Researcher: The target is an SCP2 domain-containing protein from Bacillales: MSTTKETFDQLNTALQADPRKVSGLVAVYQFNLEGEDGGTYQIILKPDSAYAQEGAVETANCTLTIAAEDFKEMIAGTLSGTTAFMSGKLKIDGDLSLALRLETVLHAYSQR

The starting minibinder is: SLYRRIRDEYLRASREMLAAGNYDIEAYARLYLTAMARLQQEHRRRRAEFGDAGAEEDLRELREAQRDSIRDFLRGRAIVLRANAQ

The two are predicted to dock like this:
Amino acid sequence: MSTTKETFDQLNTALQADPRKVSGLVAVYQFNLEGEDGGTYQIILKPDSAYAQEGAVETANCTLTIAAEDFKEMIAGTLSGTTAFMSGKLKIDGDLSLALRLETVLHAYSQR
Amino acid sequence: SLYRRIRDEYLRASREMLAAGNYDIEAYARLYLTAMARLQQEHRRRRAEFGDAGAEEDLRELREAQRDSIRDFLRGRAIVLRANAQ
Repeated sequence: MSTTKETFDQLNTALQADPRKVSGLVAVYQFNLEGEDGGTYQIILKPDSAYAQEGAVETANCTLTIAAEDFKEMIAGTLSGTTAFMSGKLKIDGDLSLALRLETVLHAYSQR
Repeated sequence: SLYRRIRDEYLRASREMLAAGNYDIEAYARLYLTAMARLQQEHRRRRAEFGDAGAEEDLRELREAQRDSIRDFLRGRAIVLRANAQ
């Protein structure tokens, strides 16, 4: 199983290769991943660019806090974001309209 | 007020789910999060027009009402699941 750092490195490569999959979405998502293999990561979506990075580099408009293990299940598609939210595994801060669109972003770039 | 209208629409929709015996947690989560996103948008508009002091009380009330609704849904679901297990 990939580390969270490896997962975000792969997301970064996919985002930069084809930023048009999420054209029209402007957001700075921050992921505060808890536990072992945790860390802070961001996905940045701008009109003409998309990338992921480690750390809280830009000011986020949507911050998600979740255990790293649960995040990996969300990426794999074995845990839905709405289920994680309702069960208390996922805490969402900031713009909830952006949170609702996050699953689409992750599916566009994490499916292979 | 518009925040109350959005809240009341959400509460009505959640009650209709319960009355129909629909305890689909993903459907409820989508209904809840959509209503919360609409309330956040209205709160940001009012904050921009009235400043922080005018918006804070409204936001606190919105958060409390929405917590109560999610708790009521989960309680009802647990009752139905327990009844079906017998």

Modeller: Every structure and binding outcome here is computed, not measured.

Researcher: The first variant puts arginine in place of the binder's Leu2, in helix 1, and aspartate in place of Ser69, in helix 3. Neither old residue steadily touches the target. Keep or toss, binding-wise?

Modeller: Keep; predicted binding improves, and this becomes the parent. The new residues make no steady contact either, but binder Ile70 now meets target Phe85, and binder Phe73 meets target Met86. Helix 3 may settle closer, though neither edit can be credited alone.

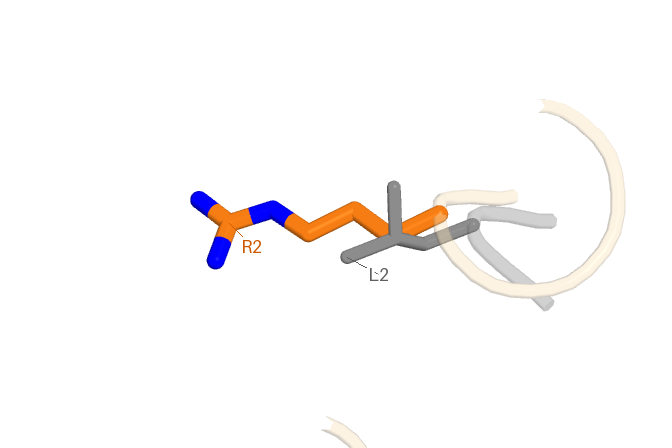
Arginine (orange) in place of binder Leu2 (gray), with no target residue (blue in the close-ups) near enough to draw. Only one of the repeated predictions is pictured each time, with dashes for its possible hydrogen bonds; only those that persist from model to model count as bonds in the text.

Researcher: Binder Ala35, in helix 2, has no lasting target contact. Does aspartate in its place leave binding unchanged?

Modeller: No, predicted binding goes far down, and no reliable complex emerges. Aspartate suits helices poorly and may disturb the binder's own fold.

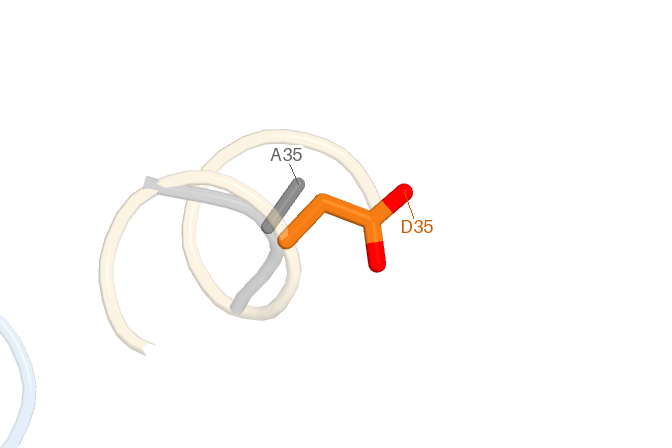
Aspartate in place of binder Ala35, with no target residue close enough to show.

Researcher: Binder Arg44, in helix 2, forms a salt bridge with target Asp95, and binder Ile70 rests against target Phe85 and Met86. What do tyrosine in place of Arg44 and phenylalanine in place of Ile70 do to affinity?

Modeller: They lower predicted affinity sharply and leave the binder's placement uncertain. Losing the charge pair, crowding the interface with a ring, or both could be responsible.

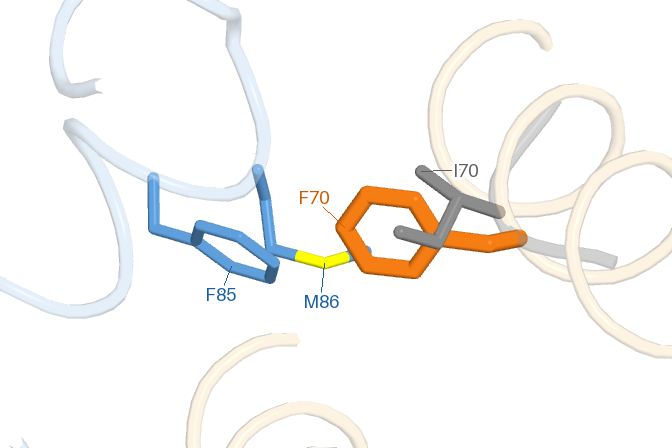
Phenylalanine in place of binder Ile70, overlaid on the parent's pose beside target Phe85 and Met86.

Researcher: Binder Ala37, in helix 2, sits against target Leu96 and Ser97. Should valine in its place go into affinity maturation?

Modeller: No; it is predicted to undermine binding badly. Valine touches the same residues, but binder Ile70 loses target Phe85. A side chain branching so near the backbone may fit awkwardly and shift the binder.

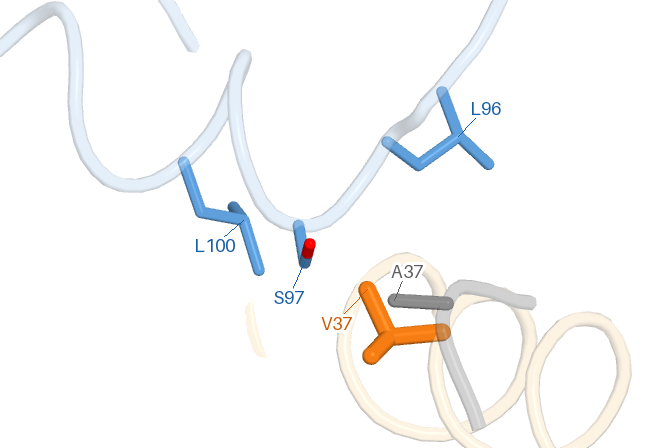
Valine in place of binder Ala37, with target Leu96, Ser97 and Leu100.

Researcher: Next is phenylalanine in place of binder Tyr32, a helix 2 residue lying against target Phe85. Keep or toss?

Modeller: Toss; modelled binding worsens greatly. The ring still meets target Phe85, so the contacts don't explain the loss. Only the hydroxyl is gone, which suggests it matters in some other way.

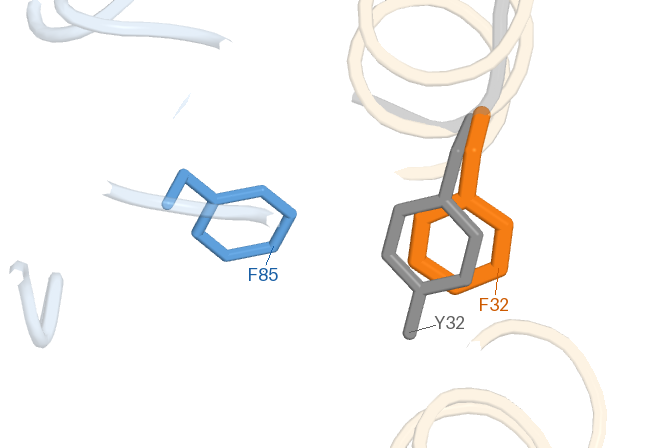
Phenylalanine in place of binder Tyr32, beside target Phe85.

Researcher: In helix 2, binder Tyr28 touches target Met86, while binder Arg30 touches target Thr82 and forms a salt bridge with target Glu103. Do alanine in place of Tyr28 and serine in place of Arg30 leave binding unchanged?

Modeller: No, computed binding drops steeply, with no dependable pose. Both replacements are probably too short to reach the old partners, but their effects can't be separated.

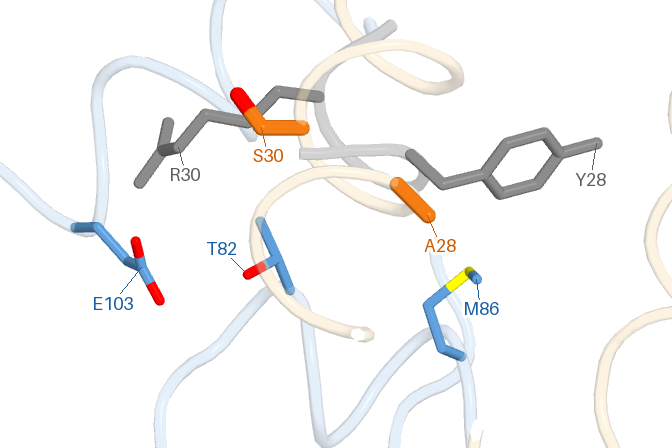
Serine in place of binder Arg30 and alanine in place of Tyr28, with target Thr82, Met86 and Glu103.

Researcher: Binder Glu26, in helix 2, hydrogen-bonds to target Ser80, and binder Phe73, in helix 3, leans on target Met86. What do lysine in place of Glu26 and glutamate in place of Phe73 do to affinity?

Modeller: They lower expected affinity greatly, and the binder has no clear placement. Reversing a charge may disrupt the hydrogen bond, and a carboxylate is probably a poor substitute for a ring against methionine.

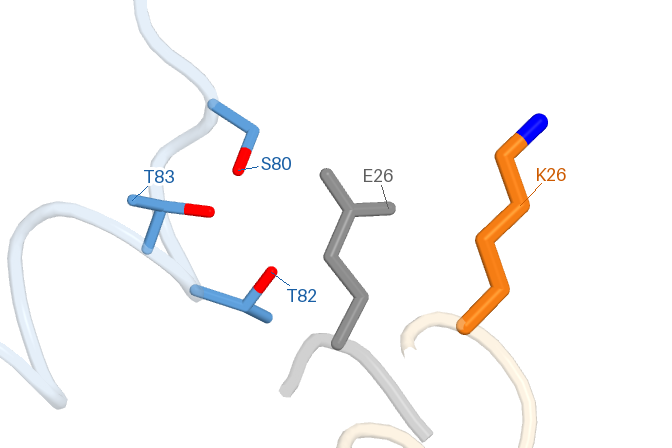
Lysine in place of binder Glu26, overlaid on the parent's pose near target Ser80, Thr82 and Thr83.

Researcher: Binder Gln40, in helix 2, hydrogen-bonds to the backbone of target Gly94 and Leu96 and rests on that leucine. Should arginine in its place go forward, together with leucine in place of binder Tyr32, the partner of target Phe85?

Modeller: No; the pair is predicted to weaken binding severely, and no trustworthy complex appears. Arginine lacks the amide's ability to both donate and accept hydrogen bonds, and leucine lacks the aromatic face. Either loss could matter.

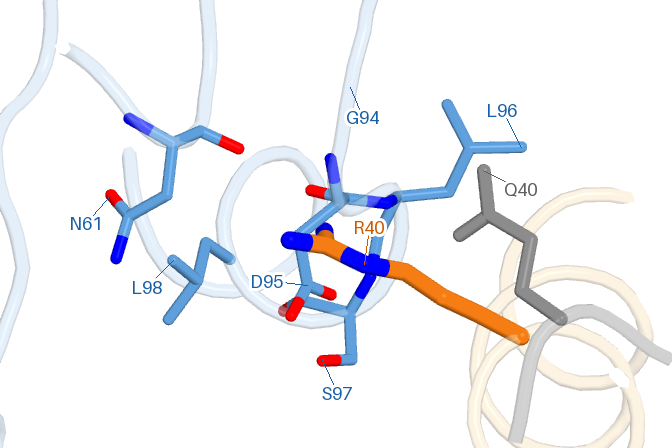
Arginine in place of binder Gln40, overlaid on the parent's pose near target Gly94, Asp95, Leu96 and Ser97.

Researcher: Now glutamate in place of binder Leu74, which touches target Met86 from helix 3. Keep or toss?

Modeller: Keep; predicted binding improves, making this the parent. Glu74 has no steady target contact, and binder Ile70 leaves target Phe85 and Met86. In exchange, binder Arg77 hydrogen-bonds to the backbone of target Met86, binder Phe73 reaches target Phe85, and binder Glu26 meets target Thr82. The benefit probably comes from this rearrangement.

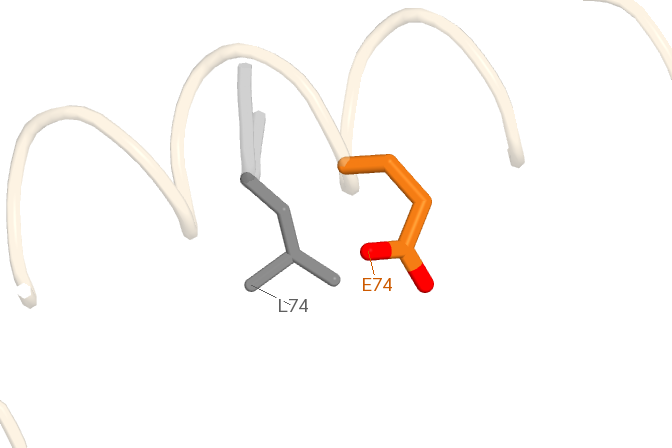
Glutamate in place of binder Leu74, with the old binder overlaid on the new pose and no target residue near enough to draw.

Researcher: Binder Gln41, in helix 2, grazes target Ser97, and binder Leu81, in helix 3, just brushes target Met86. Does tyrosine in place of each leave binding unchanged?

Modeller: No, modelled binding falls a long way. Binder Tyr81 lies against target Ser87, while binder Tyr41 finds no steady partner. Bulky rings may fit these margins poorly, but the contacts give no clear cause.

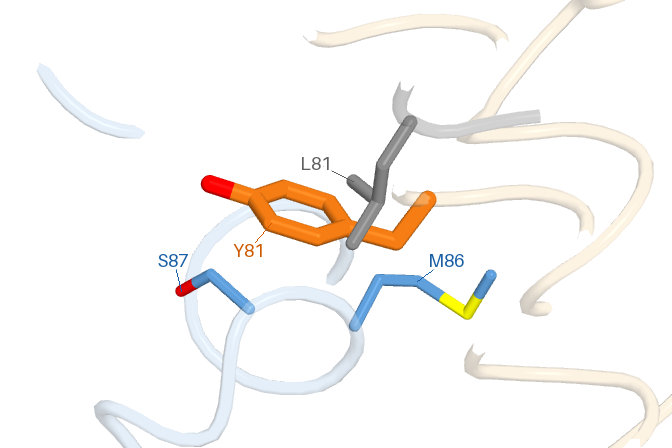
Tyrosine in place of binder Leu81, with target Met86 and Ser87.

Researcher: Binder Glu26 touches target Thr82, and binder Arg77, in helix 3, lies along target Met86 and bonds to its backbone. What do glutamine in place of Glu26 and valine in place of Arg77 do to affinity?

Modeller: They cut predicted affinity heavily, leaving the pose unresolved. Valine's side chain cannot supply that hydrogen bond, a plausible cause, although removing the glutamate's charge may contribute.

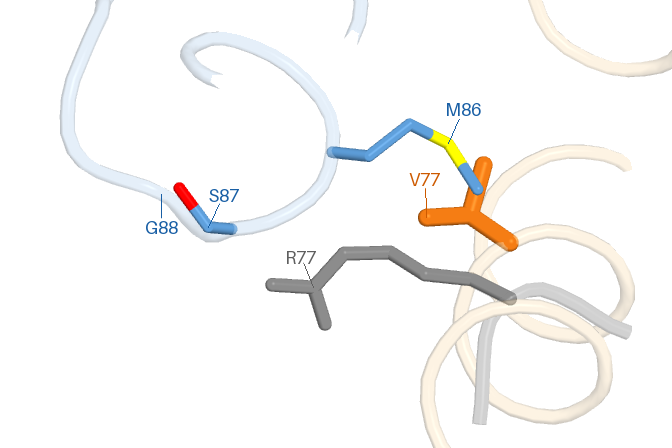
Valine in place of binder Arg77, overlaid on the parent's pose near target Met86, Ser87 and Gly88.

Researcher: Binder Leu33, in helix 2, nestles among target Phe85, Leu96 and Leu100. Should phenylalanine in its place go into affinity maturation?

Modeller: No; it is expected to undermine binding greatly. The ring keeps those partners and also reaches target Ile92. Extra contact need not mean a better fit, and this hydrophobic patch may prefer the smaller, more flexible leucine.

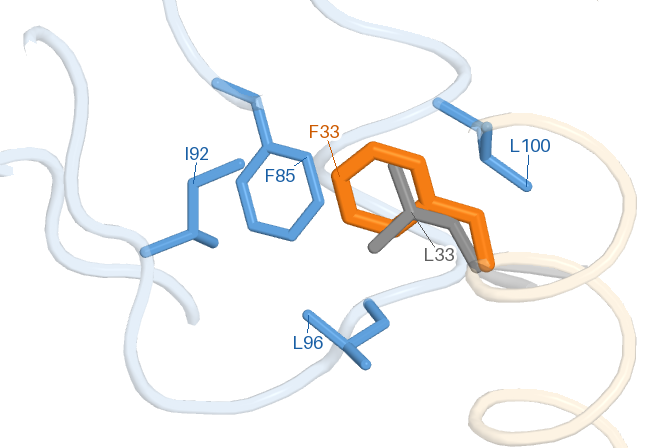
Phenylalanine in place of binder Leu33, among target Phe85, Ile92, Leu96 and Leu100.

Researcher: Take methionine in place of binder Arg77, which bonds to the backbone of target Met86, and glutamine in place of binder Leu81, which skims the same residue. Keep or toss?

Modeller: Toss; computed binding is much worse, with no convincing pose. Methionine offers a long side chain without a hydrogen-bond donor, so packing alone may be insufficient. The glutamine could also be at fault.

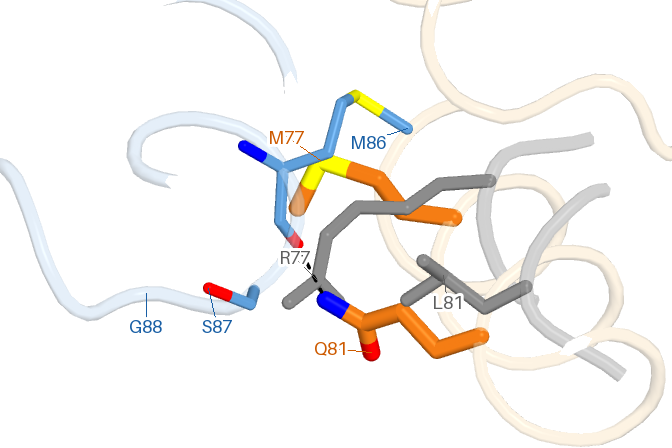
Methionine in place of binder Arg77 and glutamine in place of Leu81, with target Met86, Ser87 and Gly88.

Researcher: Binder Gln40 holds the target's backbone at Gly94 and Leu96, and binder Arg77 holds it at Met86. Do valine in place of Gln40 and serine in place of Arg77 leave binding unchanged?

Modeller: No, predicted binding plunges, and the complex is uncertain. Valine has no polar group to offer and serine is probably too short, so both backbone anchors may be lost.

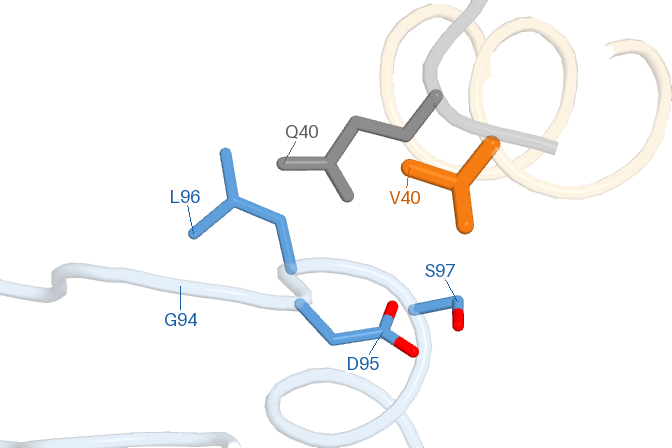
Valine in place of binder Gln40, with target Gly94, Asp95, Leu96 and Ser97.

Researcher: Binder Ala29, in helix 2, tucks against target Thr82 and Met86. What does glutamate in its place do to affinity?

Modeller: It lowers modelled affinity drastically, and no credible pose remains. A space that suits a methyl group probably cannot take a longer, charged side chain.

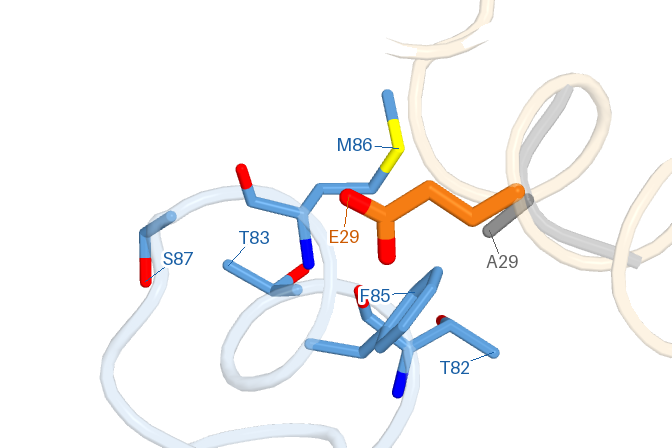
Glutamate in place of binder Ala29, overlaid on the parent's pose near target Thr82, Phe85 and Met86.

Researcher: Binder Tyr32 rests on target Phe85, and binder Leu81 lightly touches target Met86. Should glycine in place of Tyr32 and lysine in place of Leu81 go forward?

Modeller: No; they are predicted to damage binding severely, with no reliable placement. Glycine removes the ring and may loosen helix 2, while lysine brings charge near a nonpolar side chain. Either could contribute.

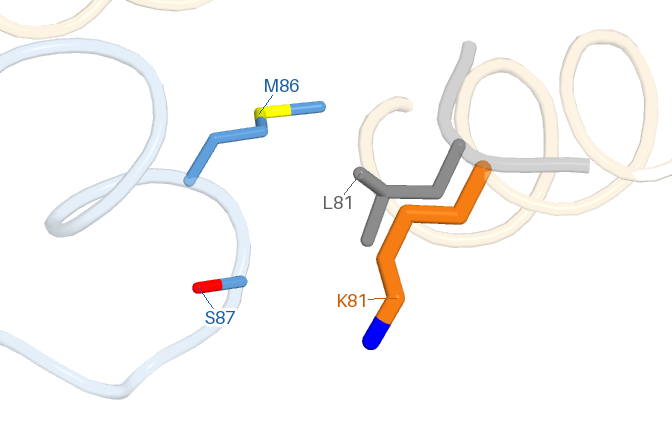
Lysine in place of binder Leu81, with target Met86 and Ser87.

Researcher: At those same binder positions, facing target Phe85 and Met86, take methionine in place of Tyr32 and histidine in place of Leu81. Keep or toss?

Modeller: Toss; expected binding is far weaker, again without a clear pose. Histidine's share is unknown, but every variant replacing binder Tyr32 has fared badly, suggesting that hydrophobicity alone is not enough there.

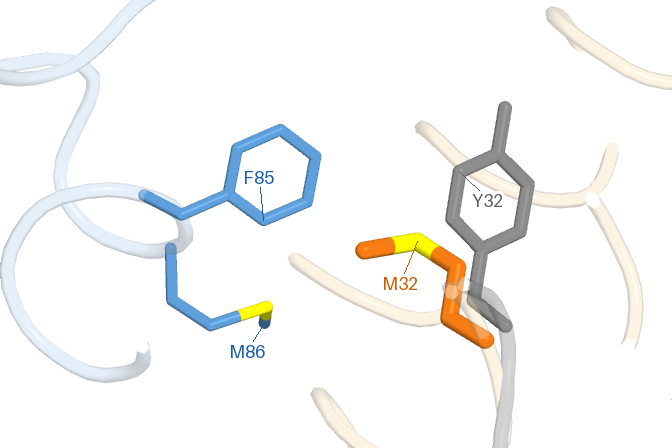
Methionine in place of binder Tyr32, with target Phe85 and Met86.

Researcher: In the parent, neither Met17, in helix 1, nor Ile70, in helix 3, steadily touches the target. Do arginine in place of Met17 and tyrosine in place of Ile70 leave binding unchanged?

Modeller: No, predicted binding goes up greatly, and this becomes the parent. Neither new residue steadily touches the target, so the contacts don't explain the gain. One or both may stabilize the binder's own shape.

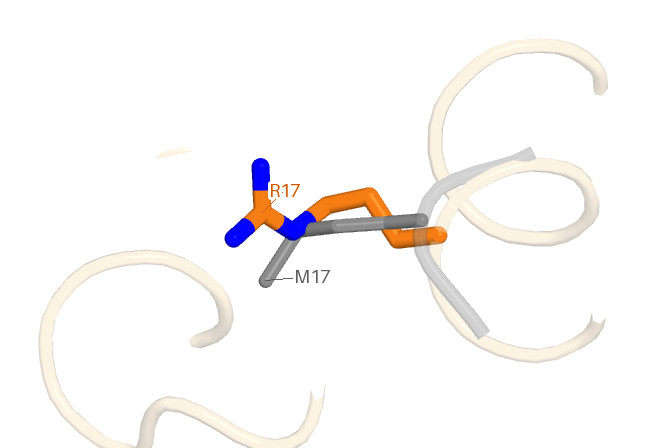
Arginine in place of binder Met17, with no target residue close enough to show.

Researcher: Binder Ala37 still sits against target Leu96 and Ser97. What does isoleucine in its place do to affinity?

Modeller: It lowers predicted affinity. Isoleucine keeps those contacts and adds target Leu100. Like valine, it branches near the backbone, which may suit this close-fitting helical position less well than alanine does.

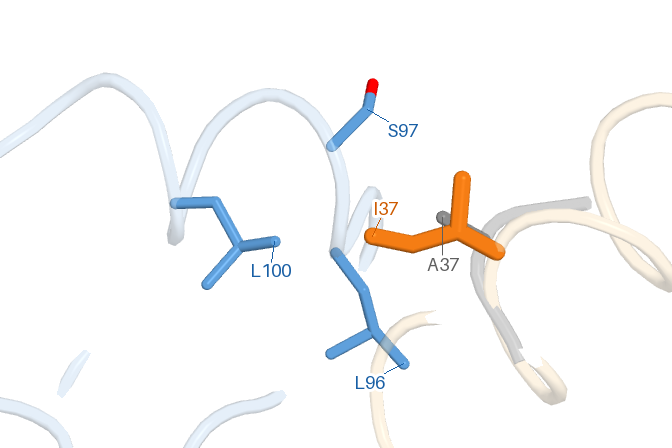
Isoleucine in place of binder Ala37, with target Leu96, Ser97 and Leu100.

Researcher: Which design comes out best overall?

Modeller: The last parent, carrying Arg2, Arg17, Asp69, Tyr70 and Glu74, is predicted to bind far better than the start. Its sequence is: SRYRRIRDEYLRASRERLAAGNYDIEAYARLYLTAMARLQQEHRRRRAEFGDAGAEEDLRELREAQRDDYRDFERGRAIVLRANAQ

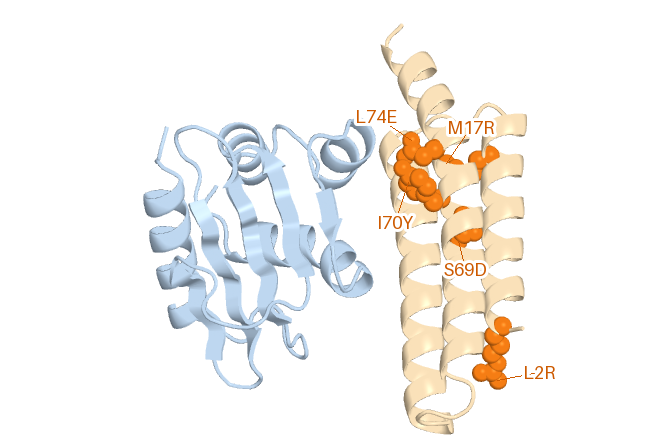
The final complex, with the target pale blue, the binder pale orange and side chains that differ from the start as orange spheres.

Researcher: What does this target want from a binder?

Modeller: The predictions favor close nonpolar packing over target Phe85, Met86, Leu96 and Leu100. On binder helix 2, Ile25 and Tyr28 cover the methionine, Tyr32 and Leu33 meet the phenylalanine, and Leu33 and Met36 engage the leucine patch. Helix 3 adds Phe73, Val80 and Leu81 around the methionine. Shape appears to matter: phenylalanine is a poor replacement for binder Tyr32 or Leu33, and small alanine fares best among the residues tried at binder positions 29 and 37.

They also favor keeping the polar anchors: binder Gln40 to the backbone of target Gly94 and Leu96, binder Arg44 to target Asp95, and binder Arg77 to the backbone of target Met86. That evidence is less direct, since each changes only alongside another edit.

The predicted gains all come from edits whose new side chains make no steady target contact, so the predictions favor tuning the surroundings while preserving the binding face. On the binder, they disfavor acidic residues at 29 or 35, branching near the backbone at 37, and added bulk merely to reach more of the target.